The binder covers a largely helical surface of a STAS domain-containing protein from Euryarchaeota, where nonpolar side chains lie among serines and charged residues. It is a 68-residue minibinder with two helices joined by a loop.

Target sequence: MKKIPALRYRWGNTLDITTADREGKIVLSVTGRVDTSTAPELEQAINRQIENQKRQILLNFAGVTYISSGGLRVLLATAKKLKNPQDKFGLCCLAPEVLKILKLAGFTSIFAIYPSEGEALAGW

Starting binder sequence: SKNLTPAQRKRIAKAKKKFAKSFKKLMKVLVRDADIGLDNVTEEEDAEFDKLGAQIDKDLDALKKELQ

Predicted complex (target, then binder):
Amino acid sequence: MKKIPALRYRWGNTLDITTADREGKIVLSVTGRVDTSTAPELEQAINRQIENQKRQILLNFAGVTYISSGGLRVLLATAKKLKNPQDKFGLCCLAPEVLKILKLAGFTSIFAIYPSEGEALAGW
Amino acid sequence: SKNLTPAQRKRIAKAKKKFAKSFKKLMKVLVRDADIGLDNVTEEEDAEFDKLGAQIDKDLDALKKELQ
């Protein structure tokens, strides 16, 4: 391949986000690094659900290998948006390294964190 | 834990304090920016967030290094 694919691929991102609707409960399955360059894509995916009146949102982080302060800002902003009594926002399937960062940062007192998708949705 | 020297314990405690101090500053800005709405933060507020984010990443890496 003789083309310069880097120029065309500079518009790409390093996150893969898939959406599943579980009877009005949205699961966004995220794969990749949630850093300053990719956090806007996560934010846009979440905001699209909120704009569509889906306010019960679970982030499945099984494929997330890293989260930066930019990712944390998006998560906190999301929690602020989804603070009405009928809203639900949580994280599940955190890798041990990511969970350790959230625990050290005190984020486990801010976010609902579940071991699995099933355990999260069971109480929603 | 049992095998840590007093010097190693001091370095870990110092790194934990630095990380906690940096994180407290970052959390205040995160709460402010979340209250404003991320679409509404100014360029100067975004730059403040970027600076604090870089500092917390540095302090977390230093803490991880001491814990290995």

Every structure and outcome here is computed, and none comes from measurement. Mutations are always in the binder, and each candidate is built from and compared with the baseline, the best design so far.

## Candidate 1

Problem: Can F19K with F23V be regarded as beneficial for binding?

Solution: No, the pair is predicted to be inconsequential, and the start remains the baseline. In the first helix, Lys19 loses phenylalanine's contact with target Leu104, while Val23 still touches target Ala105. New contacts elsewhere, including a hydrogen bond from binder Asp57 to target Ser69, may compensate.

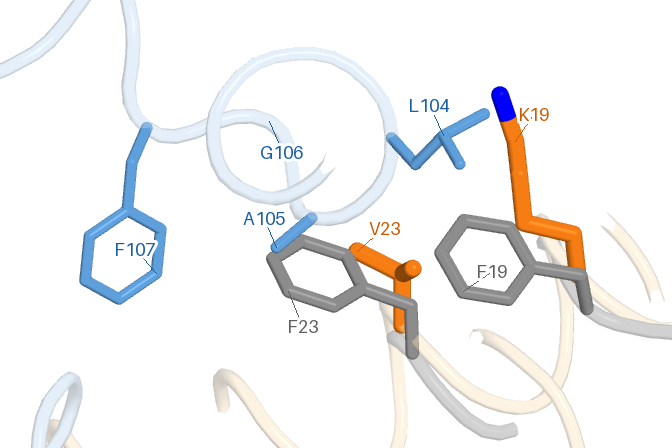
F19K and F23V near target Leu104 and Ala105, with old side chains gray, new ones orange and target residues blue. Dashes in these pictures mark polar contacts in a single prediction; the text goes by what most predictions agree on, which may be fewer bonds.

## Candidate 2

Problem: L30V with D57W: keep or toss?

Solution: Toss; predicted binding worsens. Binder Leu30 rests against target Leu72 and Arg73, and binder Asp57 grazes target Tyr66. The candidate cannot be placed reliably, so lost reach at 30 and excess bulk at 57 are only possible explanations.

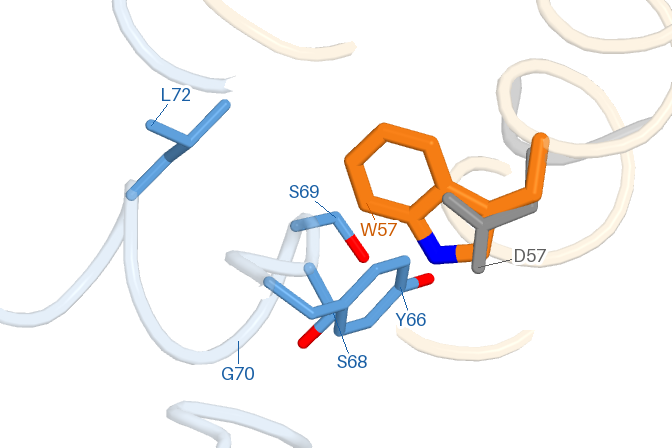
D57W overlaid on the baseline pose, near target Tyr66, Ser68 and Ser69.

## Candidate 3

Problem: Does D46G impair binding?

Solution: Yes, modelled binding is impaired, and no dependable complex emerges. Glycine cannot keep Asp46's salt bridge to target Arg73, and its flexibility may also loosen the binder's second helix.

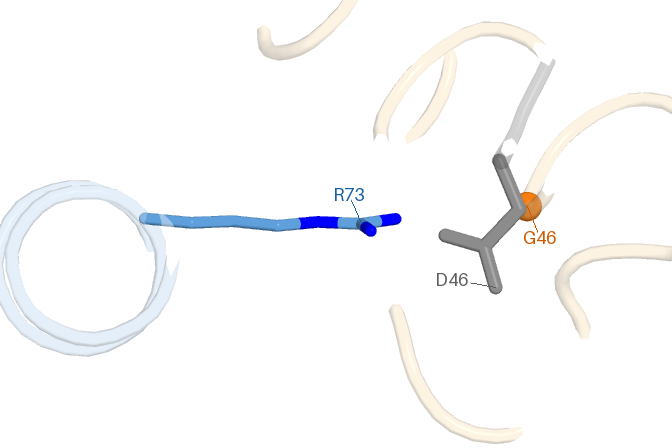
D46G beside target Arg73.

## Candidate 4

Problem: After F19W and K64L, does the binder bind more or less avidly?

Solution: Far more avidly, by prediction, and this becomes the baseline. Trp19 extends the first helix's contact with target Leu104 to Ala105. In the second helix, Leu64 meets target Lys100 and Ile101, where lysine had no lasting partner. Binder Gly53 and Asp57 also gain hydrogen bonds to target Ser69. Broader nonpolar packing probably helps, though neither mutation can be credited alone.

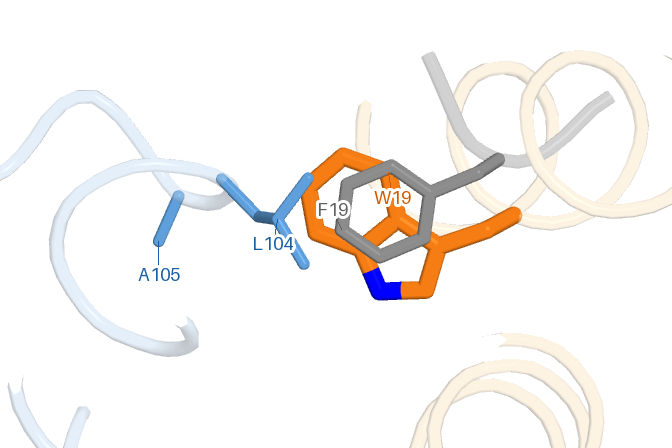
F19W beside target Leu104 and Ala105.

## Candidate 5

Problem: True or false: D39I makes the binder weaker.

Solution: True, it is predicted to be much weaker, with no clear binding position. Loop residue Asp39 lies near target Glu43, so removing a like charge looks attractive, and the contacts do not explain the loss. Perhaps aspartate supports the loop's shape.

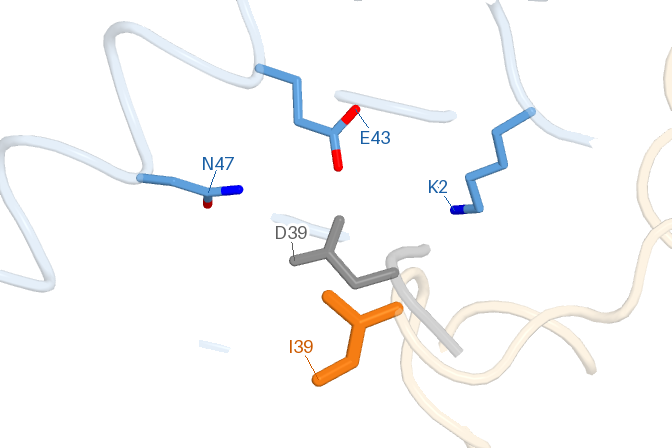
D39I overlaid on the baseline pose, near target Glu43 and Asn47.

## Candidate 6

Problem: What is the expected effect of D39Y with V41D?

Solution: They are expected to diminish binding greatly, and the binder's placement becomes uncertain. Tyrosine replaces the aspartate near target Glu43, while a charge replaces the valine that brushes target Arg73. Either could disturb the binder's loop.

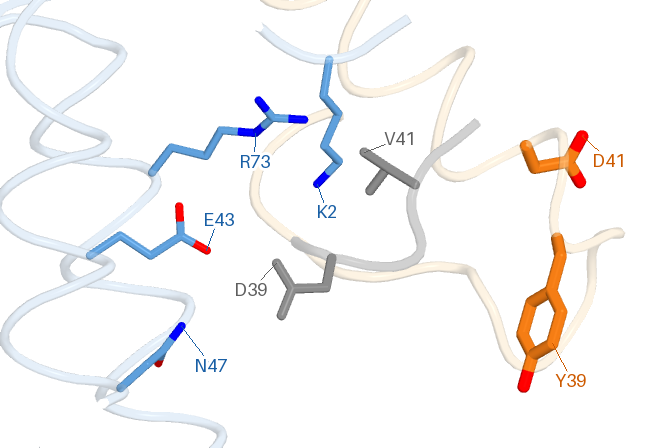
D39Y and V41D overlaid on the baseline pose, near target Glu43, Asn47 and Arg73.

## Candidate 7

Problem: Can F49W be considered beneficial for engaging the target?

Solution: No, it is predicted to be highly detrimental. Phe49, in the second helix, lies against target Ser69, Gly70 and Arg73. Tryptophan gives no convincing complex, suggesting that its larger ring fits this spot poorly.

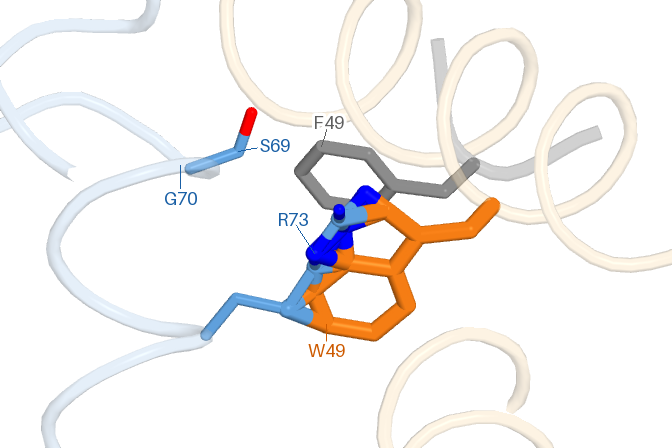
F49W beside target Ser69, Gly70 and Arg73.

## Candidate 8

Problem: F23Y with D35N: keep or toss?

Solution: Toss; computed binding worsens sharply. Tyr23 retains contact with target Ala105 and adds a hydrogen bond to its backbone, and binder Ala34 regains contact with target Lys80. However, Asn35 reduces the salt bridge with that lysine to a neutral hydrogen bond. The lost charge or tyrosine's extra bulk may outweigh the gains.

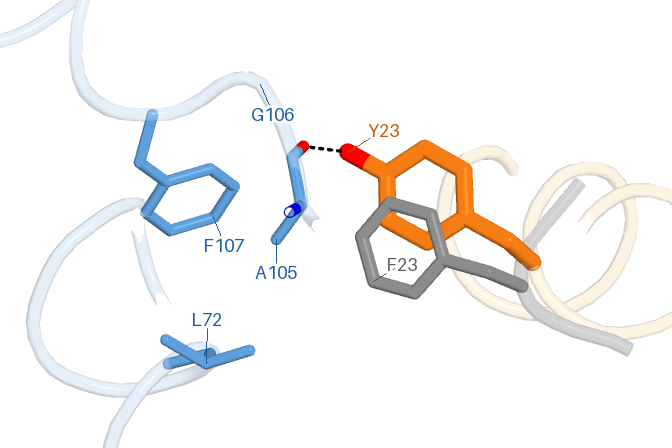
F23Y near target Leu72, Ala105 and Phe107.

## Candidate 9

Problem: Does F23Y with D57A impair binding?

Solution: Yes, predicted binding is severely impaired, leaving the pose unresolved. Baseline Asp57 touches target Ser68 and hydrogen-bonds to both the backbone and side chain of target Ser69. Alanine's methyl group cannot make those bonds, though Tyr23 may share the blame.

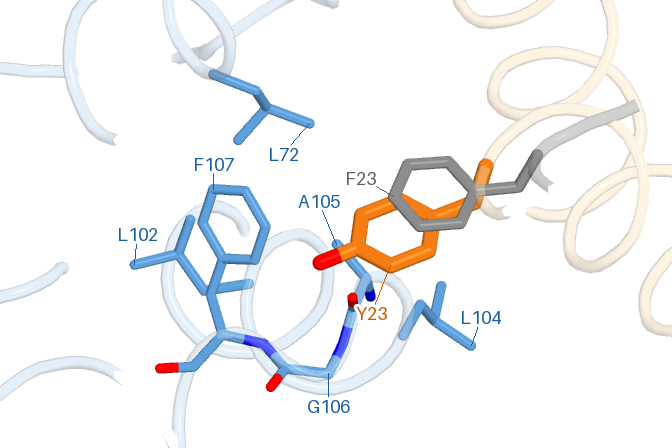
F23Y overlaid on the baseline pose, near target Leu104, Ala105 and Phe107.

## Candidate 10

Problem: After V41E and D57T, is binding more or less avid?

Solution: Much less avid, the prediction suggests, with no trustworthy placement. Threonine is polar but uncharged and branched, so it may fail to reproduce Asp57's bonds to target Ser69. Glu41 also puts an acid in the binder's loop, another possible cause.

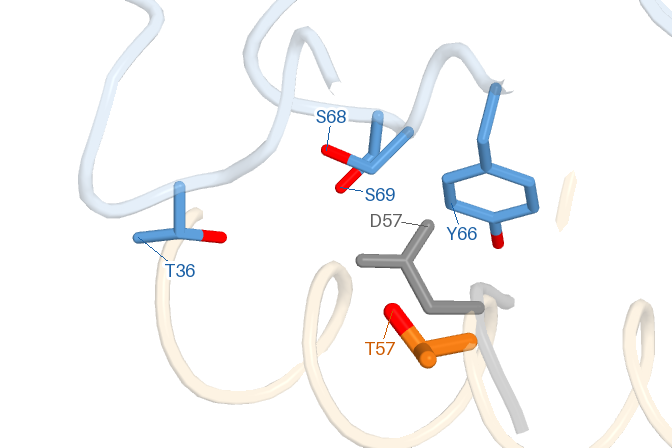
D57T overlaid on the baseline pose, near target Tyr66, Ser68 and Ser69.

## Candidate 11

Problem: True or false: K18A weakens binding.

Solution: True, predicted binding is weaker. Neither lysine nor alanine at this first-helix position touches the target consistently, so the contacts offer no explanation.

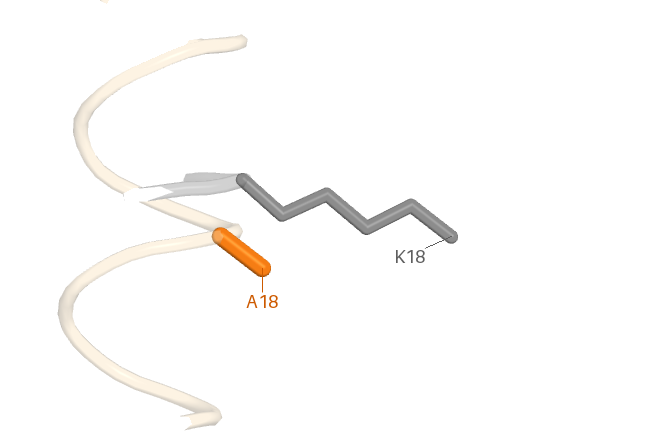
K18A, with no target residue close enough to draw.

## Candidate 12

Problem: In short, what should be expected of D33E with L60A?

Solution: Binding is expected to fall steeply, and no reliable pose is found. Binder Asp33 forms a salt bridge with target Arg73, while binder Leu60 covers target Ile101. Glutamate may carry the charge too far out, and alanine may leave a nonpolar gap.

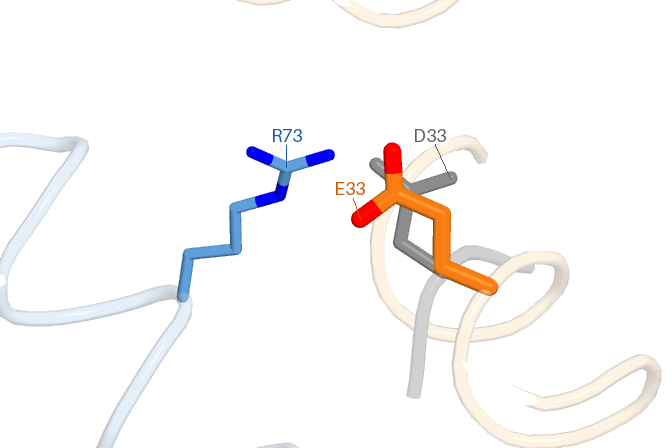
D33E overlaid on the baseline pose, beside target Arg73.

## Candidate 13

Problem: Can L26D with D35N be regarded as beneficial?

Solution: No, the pair is computed to be very detrimental, and the bound arrangement is unclear. Leu26 only skims target Ser69, but a charge so near the interface could be costly. Asn35 also lacks the charge that pairs with target Lys80.

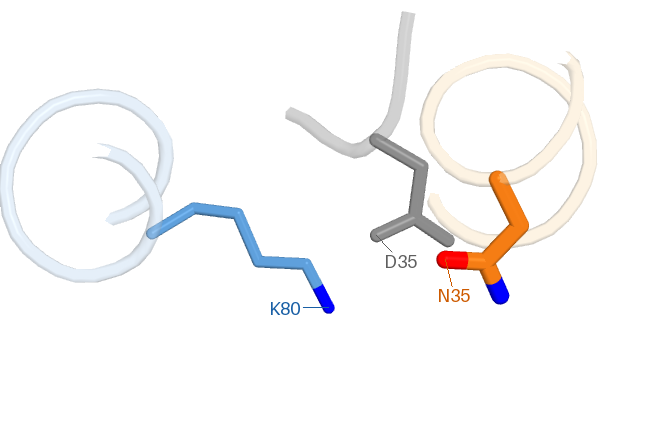
D35N overlaid on the baseline pose, beside target Lys80.

## Candidate 14

Problem: D33Q with D35E: keep or toss?

Solution: Toss; modelled binding is far worse. Both salt bridges disappear: Gln33 only hydrogen-bonds to target Arg73, and Glu35 hardly meets target Lys80. Binder Asp61 also loses its hydrogen bond to target Tyr66. Both charge and side-chain length may matter along this stretch of the first helix.

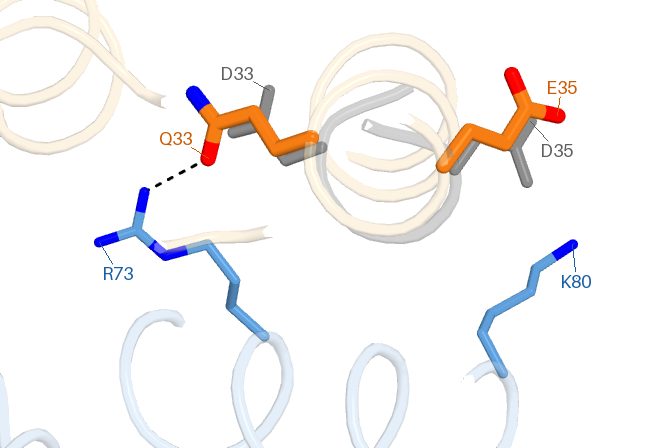
D33Q and D35E beside target Arg73 and Lys80.

## Candidate 15

Problem: Does I56F impair binding?

Solution: No, it greatly improves predicted binding and joins F19W and K64L in the baseline. Ile56, in the second helix, scarcely reaches target Ser69, whereas phenylalanine presses against both Ser69 and Leu72. Its ring probably fills space that isoleucine leaves open. Binder Ala34 and Asp57 also gain packing against target Lys80 and Ser69, respectively.

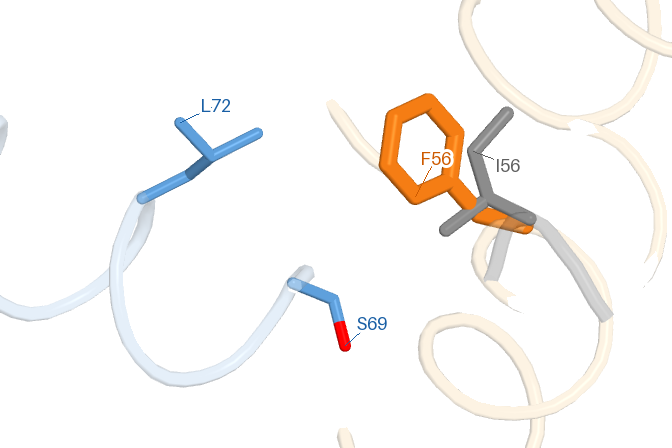
I56F beside target Ser69 and Leu72.

## Candidate 16

Problem: After D46W and F56Y, does the binder hold on more or less avidly?

Solution: Less avidly, as modelled. Tyr56 preserves the contacts with target Ser69 and Leu72, but Trp46 trades the salt bridge for glancing contact with target Arg8 and Arg73. Binder Leu38 also loses target Glu43 and Val74, and binder Phe49 loses target Gly70. The missing charge is a plausible cause, although tyrosine may contribute.

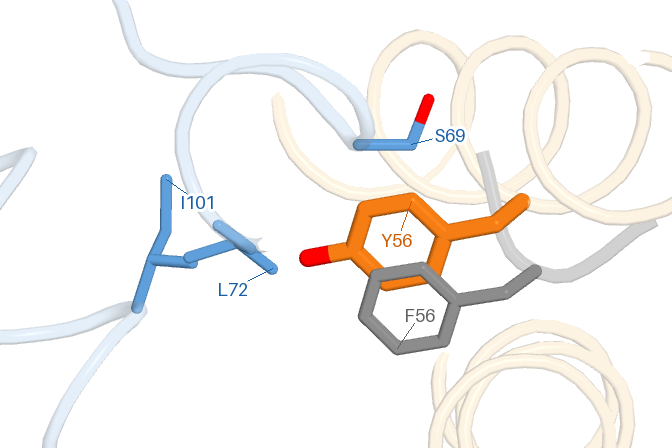
F56Y near target Ser69, Leu72 and Ile101.

## Candidate 17

Problem: True or false: W19F with F23N makes the binder weaker.

Solution: False, it is predicted to be stronger, and both mutations are kept. Phe19 holds tryptophan's contacts with target Leu104 and Ala105. Asn23 still touches target Ala105 and adds a hydrogen bond to its backbone, as tyrosine can, but with less bulk, which may suit the site. Binder Phe56 and Leu63 now reach target Ala105 and Leu104, respectively. The two mutations' contributions cannot be separated.

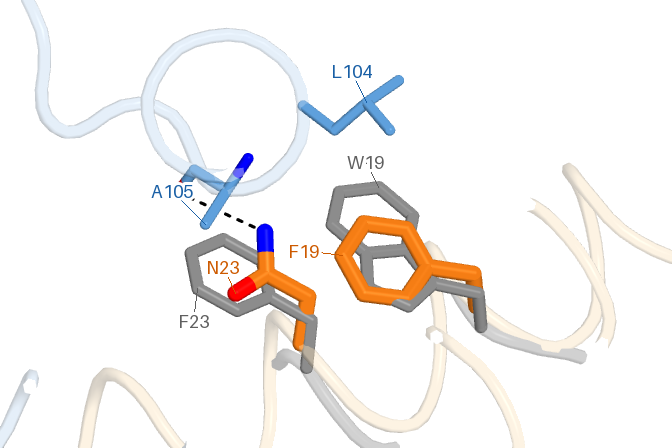
W19F and F23N beside target Leu104 and Ala105.

## What the target wants

Candidate 17 is the best overall. It differs from the start by F23N, I56F and K64L, with far better predicted binding and a confidently modelled interface.

Final binder sequence: SKNLTPAQRKRIAKAKKKFAKSNKKLMKVLVRDADIGLDNVTEEEDAEFDKLGAQFDKDLDALLKELQ

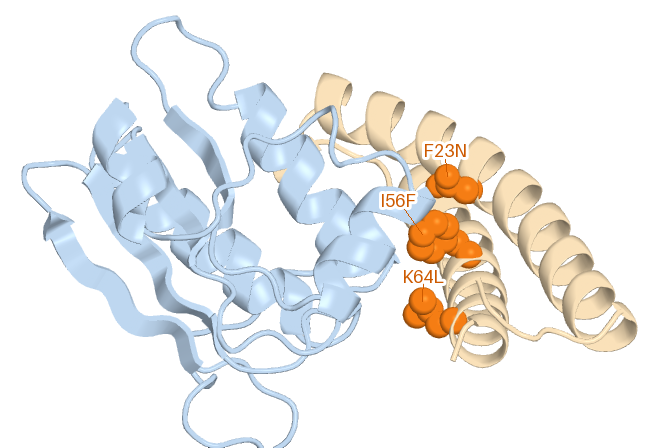
The final complex, with the target pale blue, the binder pale orange and side chains that differ from the start as orange spheres.

The predictions favor broad nonpolar coverage of target Leu72, Ile101, Leu104 and Ala105, supplied by binder phenylalanines at 19 and 56 and leucines at 30, 60, 63 and 64. Of these, only Phe56 has its benefit isolated by a single mutation. Binder position 49 prefers phenylalanine to tryptophan.

Around this packing, they favor short polar side chains: binder Asp33 and Asp46 for target Arg73, binder Asp35 for target Lys80, binder Asp57 for target Ser69, and binder Asn23 for the backbone of target Ala105.

They disfavor neutralizing or lengthening those aspartates, shrinking the leucines at 30 and 60, and placing tyrosine at 23 or acids at 26 and 41, although most of that evidence comes from paired mutations. They also favor leaving binder Lys18 and Asp39 alone, even though neither makes an obviously helpful contact.